Designing a minibinder against an asymmetrical bis(5'-nucleosyl)-tetraphosphatase

A glycine, its backbone unshielded by any side chain, sat in a loop of phenylalanines and leucine on the target, the asymmetrical bis(5'-nucleosyl)-tetraphosphatase of the Patescibacteria group. A 64-residue minibinder laid its strands across this patch. All structures here were predicted, and every binding outcome was computed from their interfaces rather than measured.

Target sequence: MEKEISAGIIIYRKTNKGPKFLLLYHGHNYWNFPKGKLETGQKFIEGGMVQEREKSFHAAIREVREETGLGRNDLKFFGLFRASEQFTFWRQNKKIFKTVIFYLAETPKKDIKLSSEHEGFGWFSYKEAVKTLGNRKGNQIVLKQAFDALQKPIGAIVGKRTVC

Starting binder: QYKITIDSEPISEDENGKYTVYLVTVLDEDYDEIATFYMVIYKDGGKIYIYFFDENANLLAEIQ

Co-folded model of the target and the binder:
């Protein structure tokens, strides 16, 4: 079974009514988080060239920039979060095992510069995003993990360790 | 043989400089990520504390 890895970012905006999450529209009632495949490149080391797979964090930032126009400086990452979803699908008579890794980040920017692949975007509350994702359980699980993480910010977690 | 890498730039920082979070990645021979941890440097009262957390914010180790 062939393996494929993608990385993306669950992006949210803070609002006075709670976090709003970015979903991109692919058409045909298909919404998803911004994401894309990890790349493989060549690296020169002592003794010759080796193949090096792109780190998932760097891939996530690159793909988000390509799909939304948001760069690294537009993103404030939630530090203690990294989630994944896994599924299989068929491509040209081959079964592919897919892993998608997600990081979590806030942006102050409401405006998104979509790539030509996407037909639209929206900012959704948690409940709206769950509904918009429909029966896509993997995406809903990762979104729930992100929403739950936002209820316990790093300052609260680390602050507990220093009491006593 | 596995490699441990830490990005030179933190993934997250506290606005007041109380803590800084670094992504720590364990790579296999093919440079695939096989494990990921977070190193948190926390400053309080002139002391420095170092914590390691997993991807779900569970404490793995504490120094000082």
């Amino acid at each position: 079974m062939e393996k494929e890895i993608s990385a993306g970012i669950i992006i949210y905006r803070k609002t006075n009514k709670g976090p709003k999450f970015l979903l991109l529209y692919h058409g045909h009632n298909y919404w998803n988080f911004p994401k894309g495949k990890l790349e493989t490149g060549q690296k020169f080391i002592e003794g010759g060239m080796v193949q090096e797979r792109e780190k998932s964090f760097h891939a996530a930032i690159r793909e988000v920039r390509e799909e939304t126009g948001l760069g690294r400086n537009d993103l404030k990452f939630f530090g203690l979060f990294r989630a994944s979803e896994q599924f299989t699908f068929w491509r040209q008579n081959k079964k592919i095992f897919k892993t998608v890794i997600f990081y979590l980040a806030e942006t102050p920017k409401k405006d998104i510069k979509l790539s030509s692949e996407h037909e639209g975007f929206g900012w959704f509350s948690y409940k709206e995003a769950v509904k918009t994702l429909g029966n896509r359980k993997g995406n809903q699980i990762v979104l729930k993990q992100a929403f739950d993480a936002l209820q316990k910010p790093i300052g609260a977690i680390v602050g507990k360790r220093t009491v006593c | 043989q596995y490699k441990i890498t830490i990005d030179s730039e933190p993934i997250s920082e506290d606005e007041n400089g109380k803590y800084t979070v670094y992504l720590v990645t364990v790579l296999d021979e093919d440079y695939d990520e096989i494990a990921t941890f977070y190193m948190v440097i926390y400053k309080d009262g002139g002391k420095i504390y170092i914590y390691f957390f997993d991807e779900n914010a569970n404490l793995l180790a504490e120094i000082q």

Initially, binder Y38 lay against target G79, L80 and F81, and binder I11 and L23 against target F57. Around them, binder D7 and D32 paired with target K55 and R53 respectively, and binder E33 and E55 with target R82. Each variant was made from, and compared with, the best design so far, called the working design.

On this prediction, S12E with Y38F made binding stronger. Binder S12 had hydrogen-bonded to the backbone of target F77, whereas the longer glutamate bonded to that of G79 and rested against it. Without its hydroxyl, binder residue 38 lost its bonds to the target backbone at G79 and F81 but stayed against L80 and F81. Both mutations were carried forward, though neither could be credited alone.

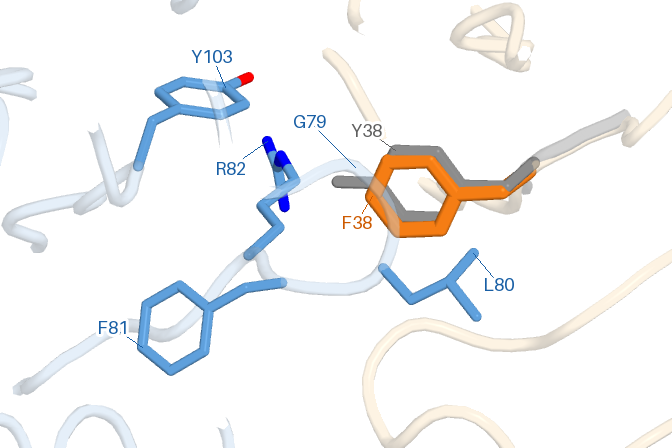
Y38F beside target G79, L80 and F81, with the old side chain gray, the new one orange and target residues blue. Here and below, any dashes link polar atoms that lie close in one sampled model; the description keeps to bonds found in a majority of the models.

Due to Y31L, D32N, E33I and E55S, the predicted interaction was severely undermined. Binder Y31 had touched target E52, the three acids had formed salt bridges with target R53 or R82, and E33 had also bonded to target S56. The variant could not be placed reliably, perhaps because so much complementary charge vanished at once.

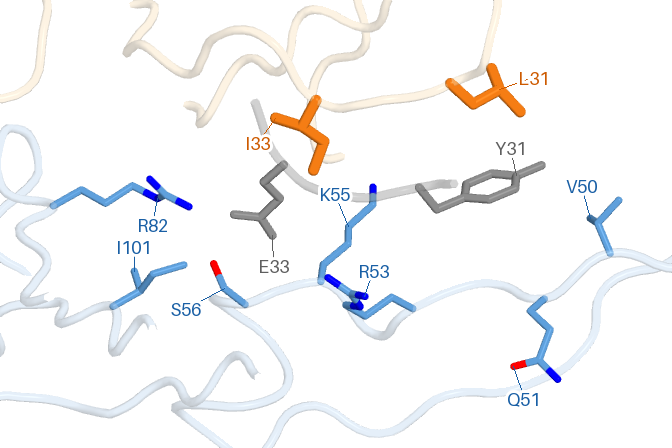
E33I and Y31L near target R53, S56 and R82.

Relative to the working design, T5N, D30W, F38W and Y42I made a far poorer predicted binder. Binder T5 had bonded to target K55, D30 had grazed target R53, F38 had covered target L80 and F81, and Y42 had met target V158 and T162. No dependable arrangement emerged. Tryptophan may have been too bulky at position 38, but any of the four could have contributed.

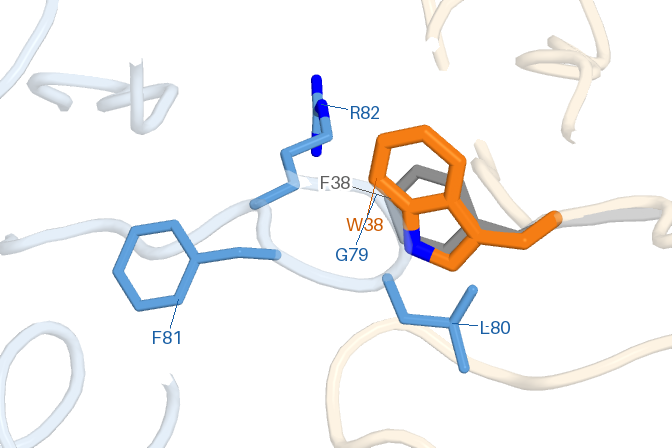
F38W beside target G79, L80, F81 and R82.

In the modelled complex, T5D with Y31D was an affinity-enhancing change. Binder residue 5 went from hydrogen-bonding to target K55 to lying against it, residue 31 gave up its packing against target E52 and only brushed E52 and R53, and binder D7 lost its bridge to K55. These contacts did not explain the gain, although added negative charge near basic residues plausibly helped. Both aspartates were kept.

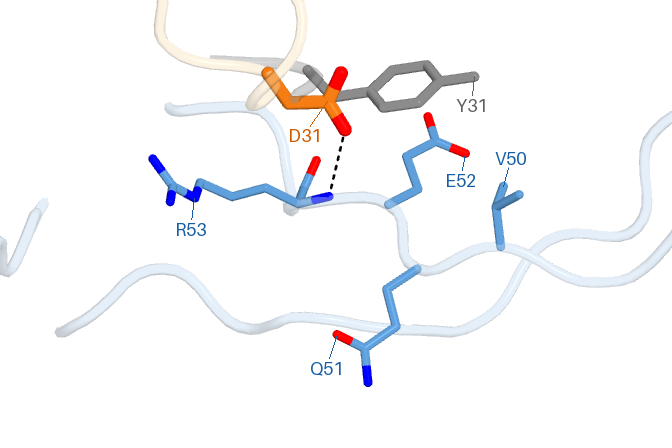
Y31D near target E52 and R53.

Summed up in a word, the prediction for E12S with F38Y was worse. Binder S12 returned to the backbone of target F77, Y38 bonded to that of target F81, and V21 regained contact with target G79. Neither restored residue bonded to G79 as E12 had. This reversal supported the glutamate and phenylalanine as a pair, still without separating them.

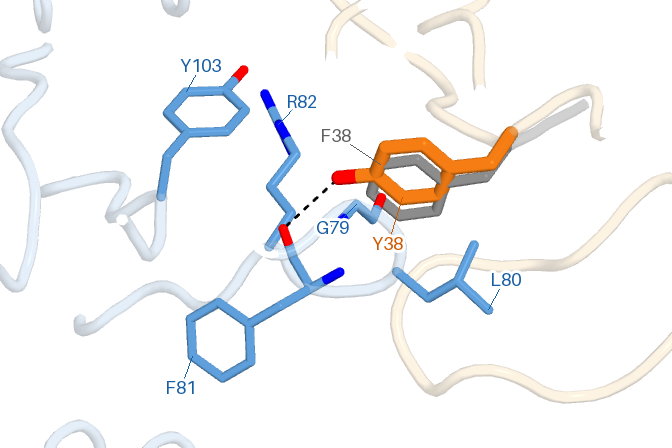
F38Y beside target G79, L80 and F81.

L59R with E62D would, by this prediction, make binding weaker. Binder L59 had leaned on target R161 and E62 had just reached target V163, but neither replacement held a contact. Leucine can lie along the hydrocarbon stem of an arginine, whereas a second arginine was probably repelled.

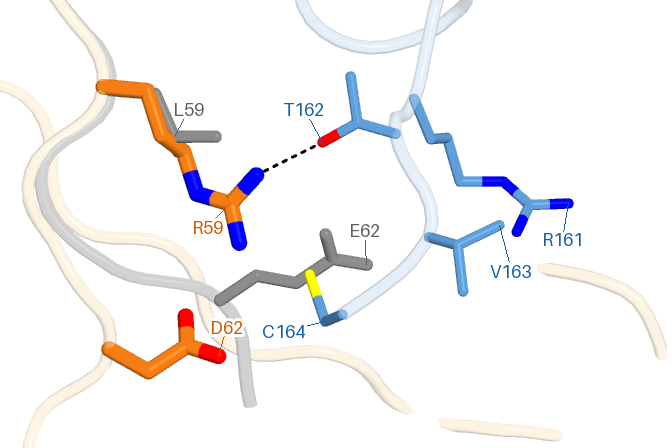
L59R and E62D near target R161, T162, V163 and C164.

With E12V, E33Y and N56H, the computed interaction was greatly undermined. Binder V12 touched target F77 and G79, but its side chain could not hydrogen-bond. Binder Y33 merely skimmed target R53, abandoning the glutamate's bonds to S56 and R82, while binder residue 56 stayed out of contact. The lost polar links were a likely cause, despite some new contacts elsewhere.

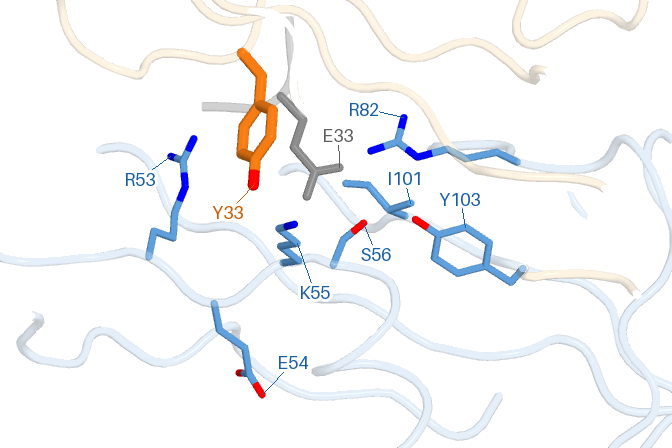
E33Y among target R53, S56 and R82.

Compared with the working design, I11L, E33W and V40T gave a much poorer binder in the model, and one that docked differently. Binder residue 11 left target F57 and F77 for S56 and I101, residue 33 left target S56 and R82 for Q86 and F97, and residue 40 lost target I154. The new contacts apparently could not replace the original anchors.

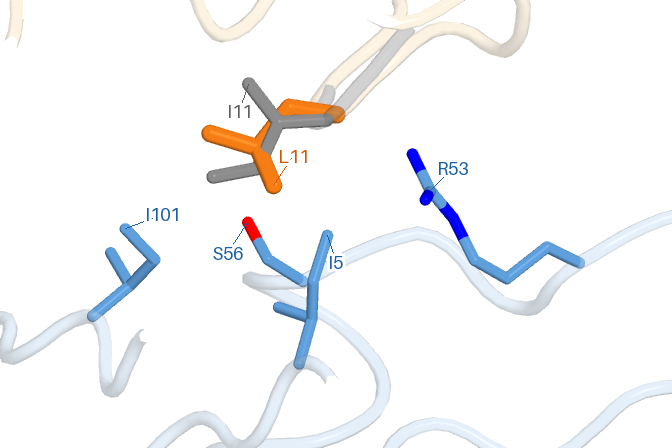
I11L near target S56 and I101, with the old binder laid onto the new pose.

V21I, T25F and F37Y together were predicted to enhance affinity. Binder V21 had scarcely reached target G79, L80 and I154, and isoleucine, one carbon larger, settled against all three. Binder F25 met target K55 where threonine had made no lasting contact, while residue 37 remained unengaged. Binder D7 and E9 also gained target H58. Better filling of gaps was a reasonable explanation, and all three mutations entered the working design.

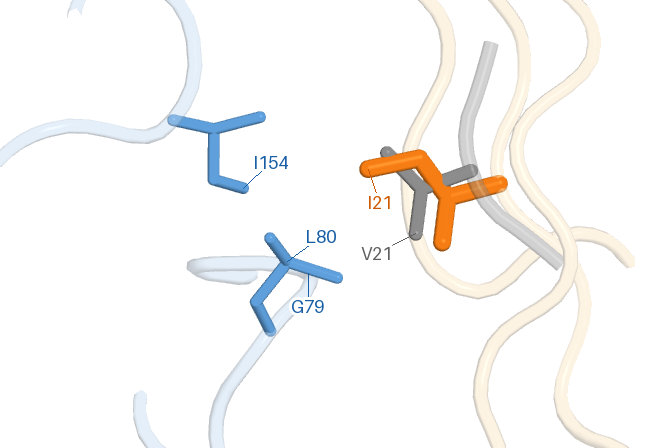
V21I beside target G79, L80 and I154.

In a word, the computed effect of D32N with Y51L was neutral. Binder residue 32 traded its salt bridge with target R53 for a hydrogen bond. Binder L51 rested on target R161, which tyrosine had only grazed, and binder Y42, D44 and E62 also gained contacts with that arginine. Gains and losses may have cancelled, and the pair was not adopted.

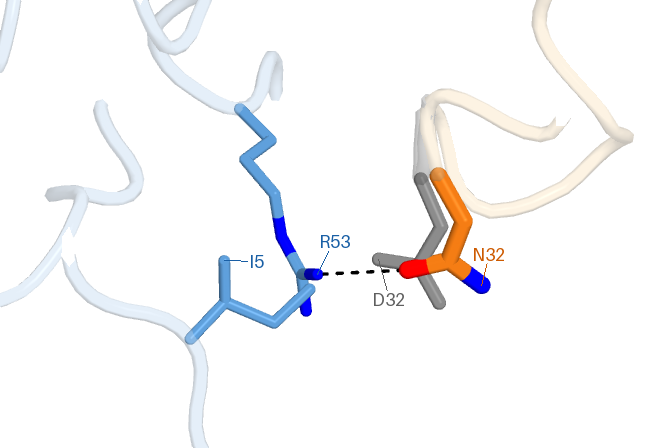
D32N near target I5 and R53.

On this prediction, I21F, F38M and E55K made binding far weaker, leaving no trustworthy placement. Binder I21 and F38 had shared target G79 and L80, and binder E55 had paired with target R82. Reshaping the hydrophobic centre and putting a positive charge beside an arginine were both plausible causes.

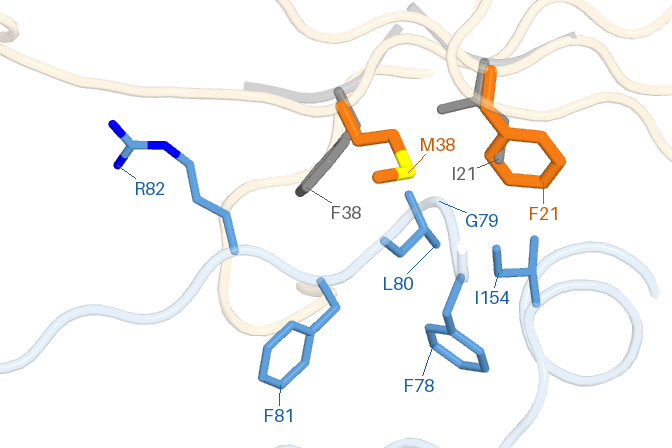
F38M and I21F near target G79, L80, F81 and I154, with the variant laid onto the earlier design's pose.

Owing to I11F, D30T and L59I, the modelled interaction was badly undermined. Binder F11 retained target F57, F77 and Y103 but lost G79, T30 lost a faint contact with target R53, and I59 let go of target R161. Binder E12 also lost its bond to target G79, and I21 its contact with target L80, suggesting that the larger ring displaced its neighbours.

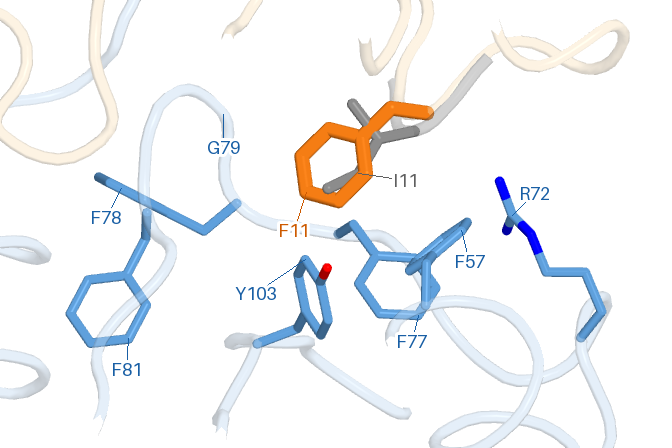
I11F among target F57, F77, G79 and Y103.

Against the working design, L23V, F25L and E62D made a poorer predicted binder. Binder L25 still touched target K55, but V23 no longer reached target F57 and Y103, and D62 lost the bridge that E62 had by then formed with target R161. Both side chains were one carbon shorter, so reach probably mattered.

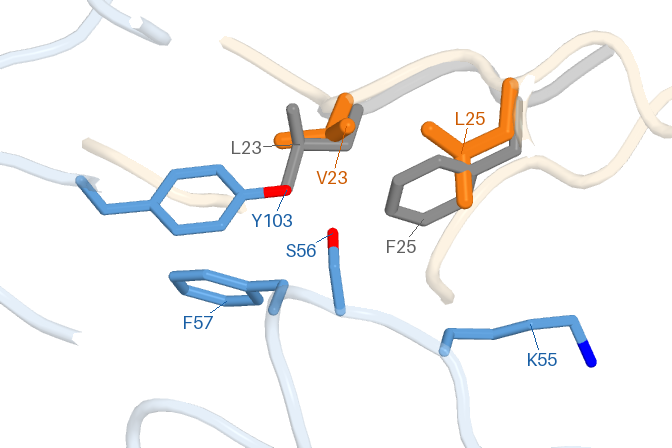
F25L and L23V near target K55, F57 and Y103.

For the predicted complex, P10K with T36S was a strongly affinity-reducing change. Binder S36 preserved threonine's hydrogen bond and packing with target R82. Binder K10, however, lost proline's backbone bond to target R72 and only brushed F57, while binder D5 lost target K55 and D7 its bond to target H58. Proline restricts the backbone and may have held this loop in shape.

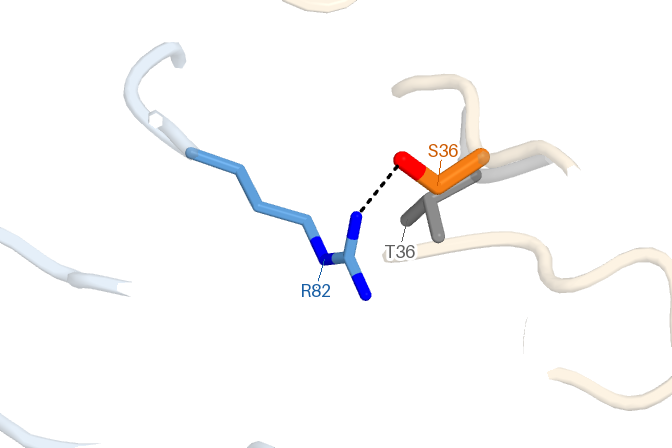
T36S beside target R82.

The one-word prediction for A35K, D44E, Y51L and A57K was better. Binder K57 kept alanine's contact with target L80 and added I157, presumably through its long hydrocarbon stem. Binder E44 newly bridged to target R161, L51 lay against that arginine, and residue 35 stayed unengaged. Binder N58 and L59 also gained target C164. Y51L had already appeared in a neutral variant, hinting that the other mutations contributed. All four were carried forward.

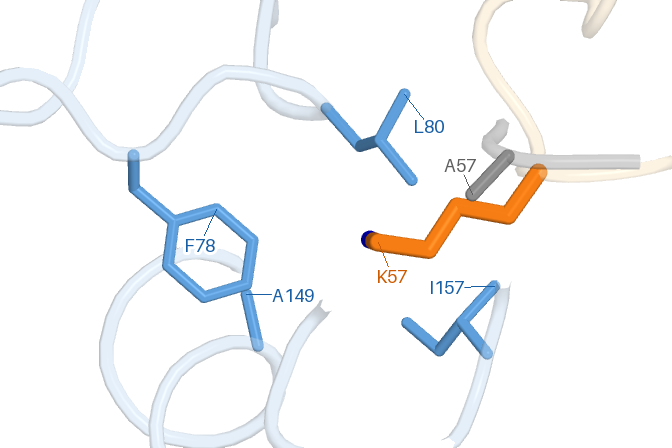
A57K near target L80 and I157.

K3R with E29K would, as predicted, leave binding about the same. Neither binder position held a contact before or after, which fitted the result, although binder D31 and E62 gained contacts with target R53 and R161 respectively. The working design was unchanged.

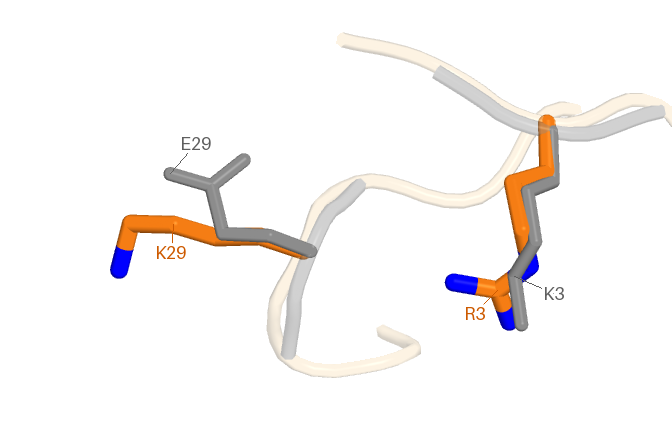
K3R and E29K, with no target residue close enough to be drawn.

Due to E12F, E15D, F38H and E55F, the predicted interaction was sharply undermined. Binder F12 touched target G79 without bonding to it, and F55 could not keep the bridge to target R82. Binder H38 stayed on target L80 and F81 and bonded to G79, while residue 15 still grazed target K76. Histidine's new bond seemingly could not offset the lost glutamates and a smaller, more polar ring.

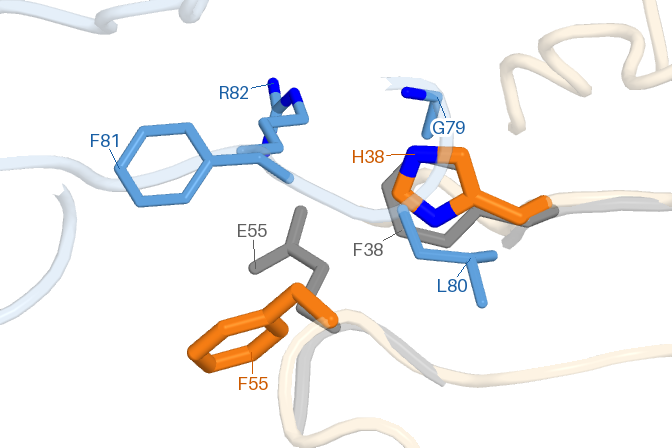
F38H and E55F beside target G79, L80, F81 and R82.

Relative to the working design, E33Y with L51K made a far poorer computed binder, in a different pose. Binder residue 33 left target S56 and R82 for M1, K3 and F97, and binder K51 brought a like charge close to target R161, where leucine had rested. Either could have dislodged the binder.

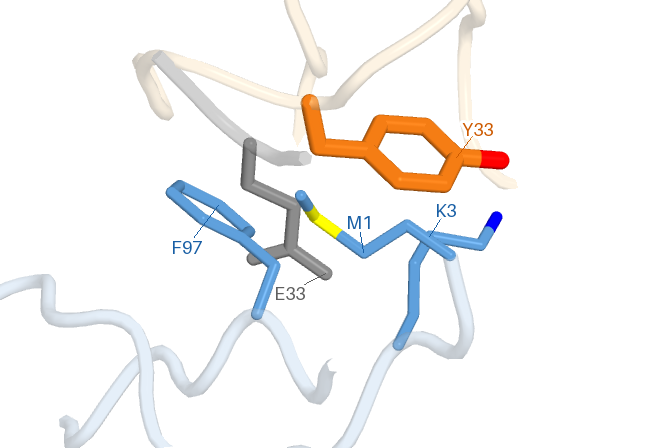
E33Y near target M1, K3 and F97, with the old binder laid onto the new pose.

The best design overall carried T5D, S12E, V21I, T25F, Y31D, A35K, F37Y, Y38F, D44E, Y51L and A57K. It was predicted to bind far better than the start, with a confidently modelled interface.

Final binder: QYKIDIDSEPIEEDENGKYTIYLVFVLDEDDDEIKTYFMVIYKEGGKIYILFFDENKNLLAEIQ

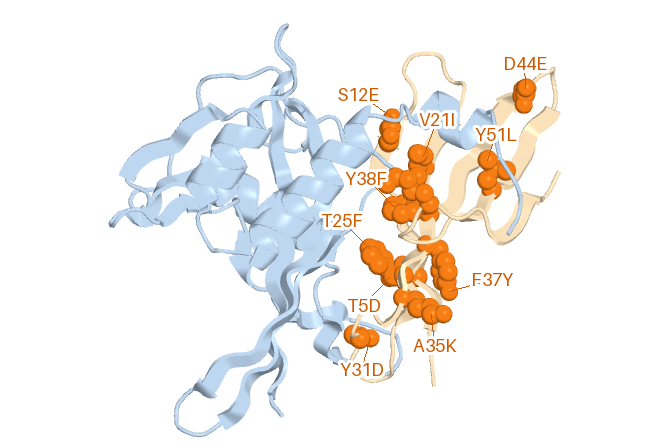
The final complex, with the target pale blue, the binder pale orange and side chains that differ from the start as orange spheres.

The predictions favored a closely fitted hydrophobic centre: binder I11 and L23 on target F57 and Y103, and binder I21 and F38 on target G79 and L80, with binder E12 bonding to the glycine's backbone. Around it they favored acids facing the target's bases: binder D5 at target K55, E33 and E55 at target R82, and E44 and E62 at target R161, with binder L51 and L59 alongside that arginine.

They disfavored variants that replaced binder E33, which also held target S56, or that put positive charge at binder positions 51, 55 or 59. Variants that removed binder P10, shortened L23 or E62, or replaced I11 or F38 also fared worse. Because mutations always came in groups, each of these preferences remained an inference.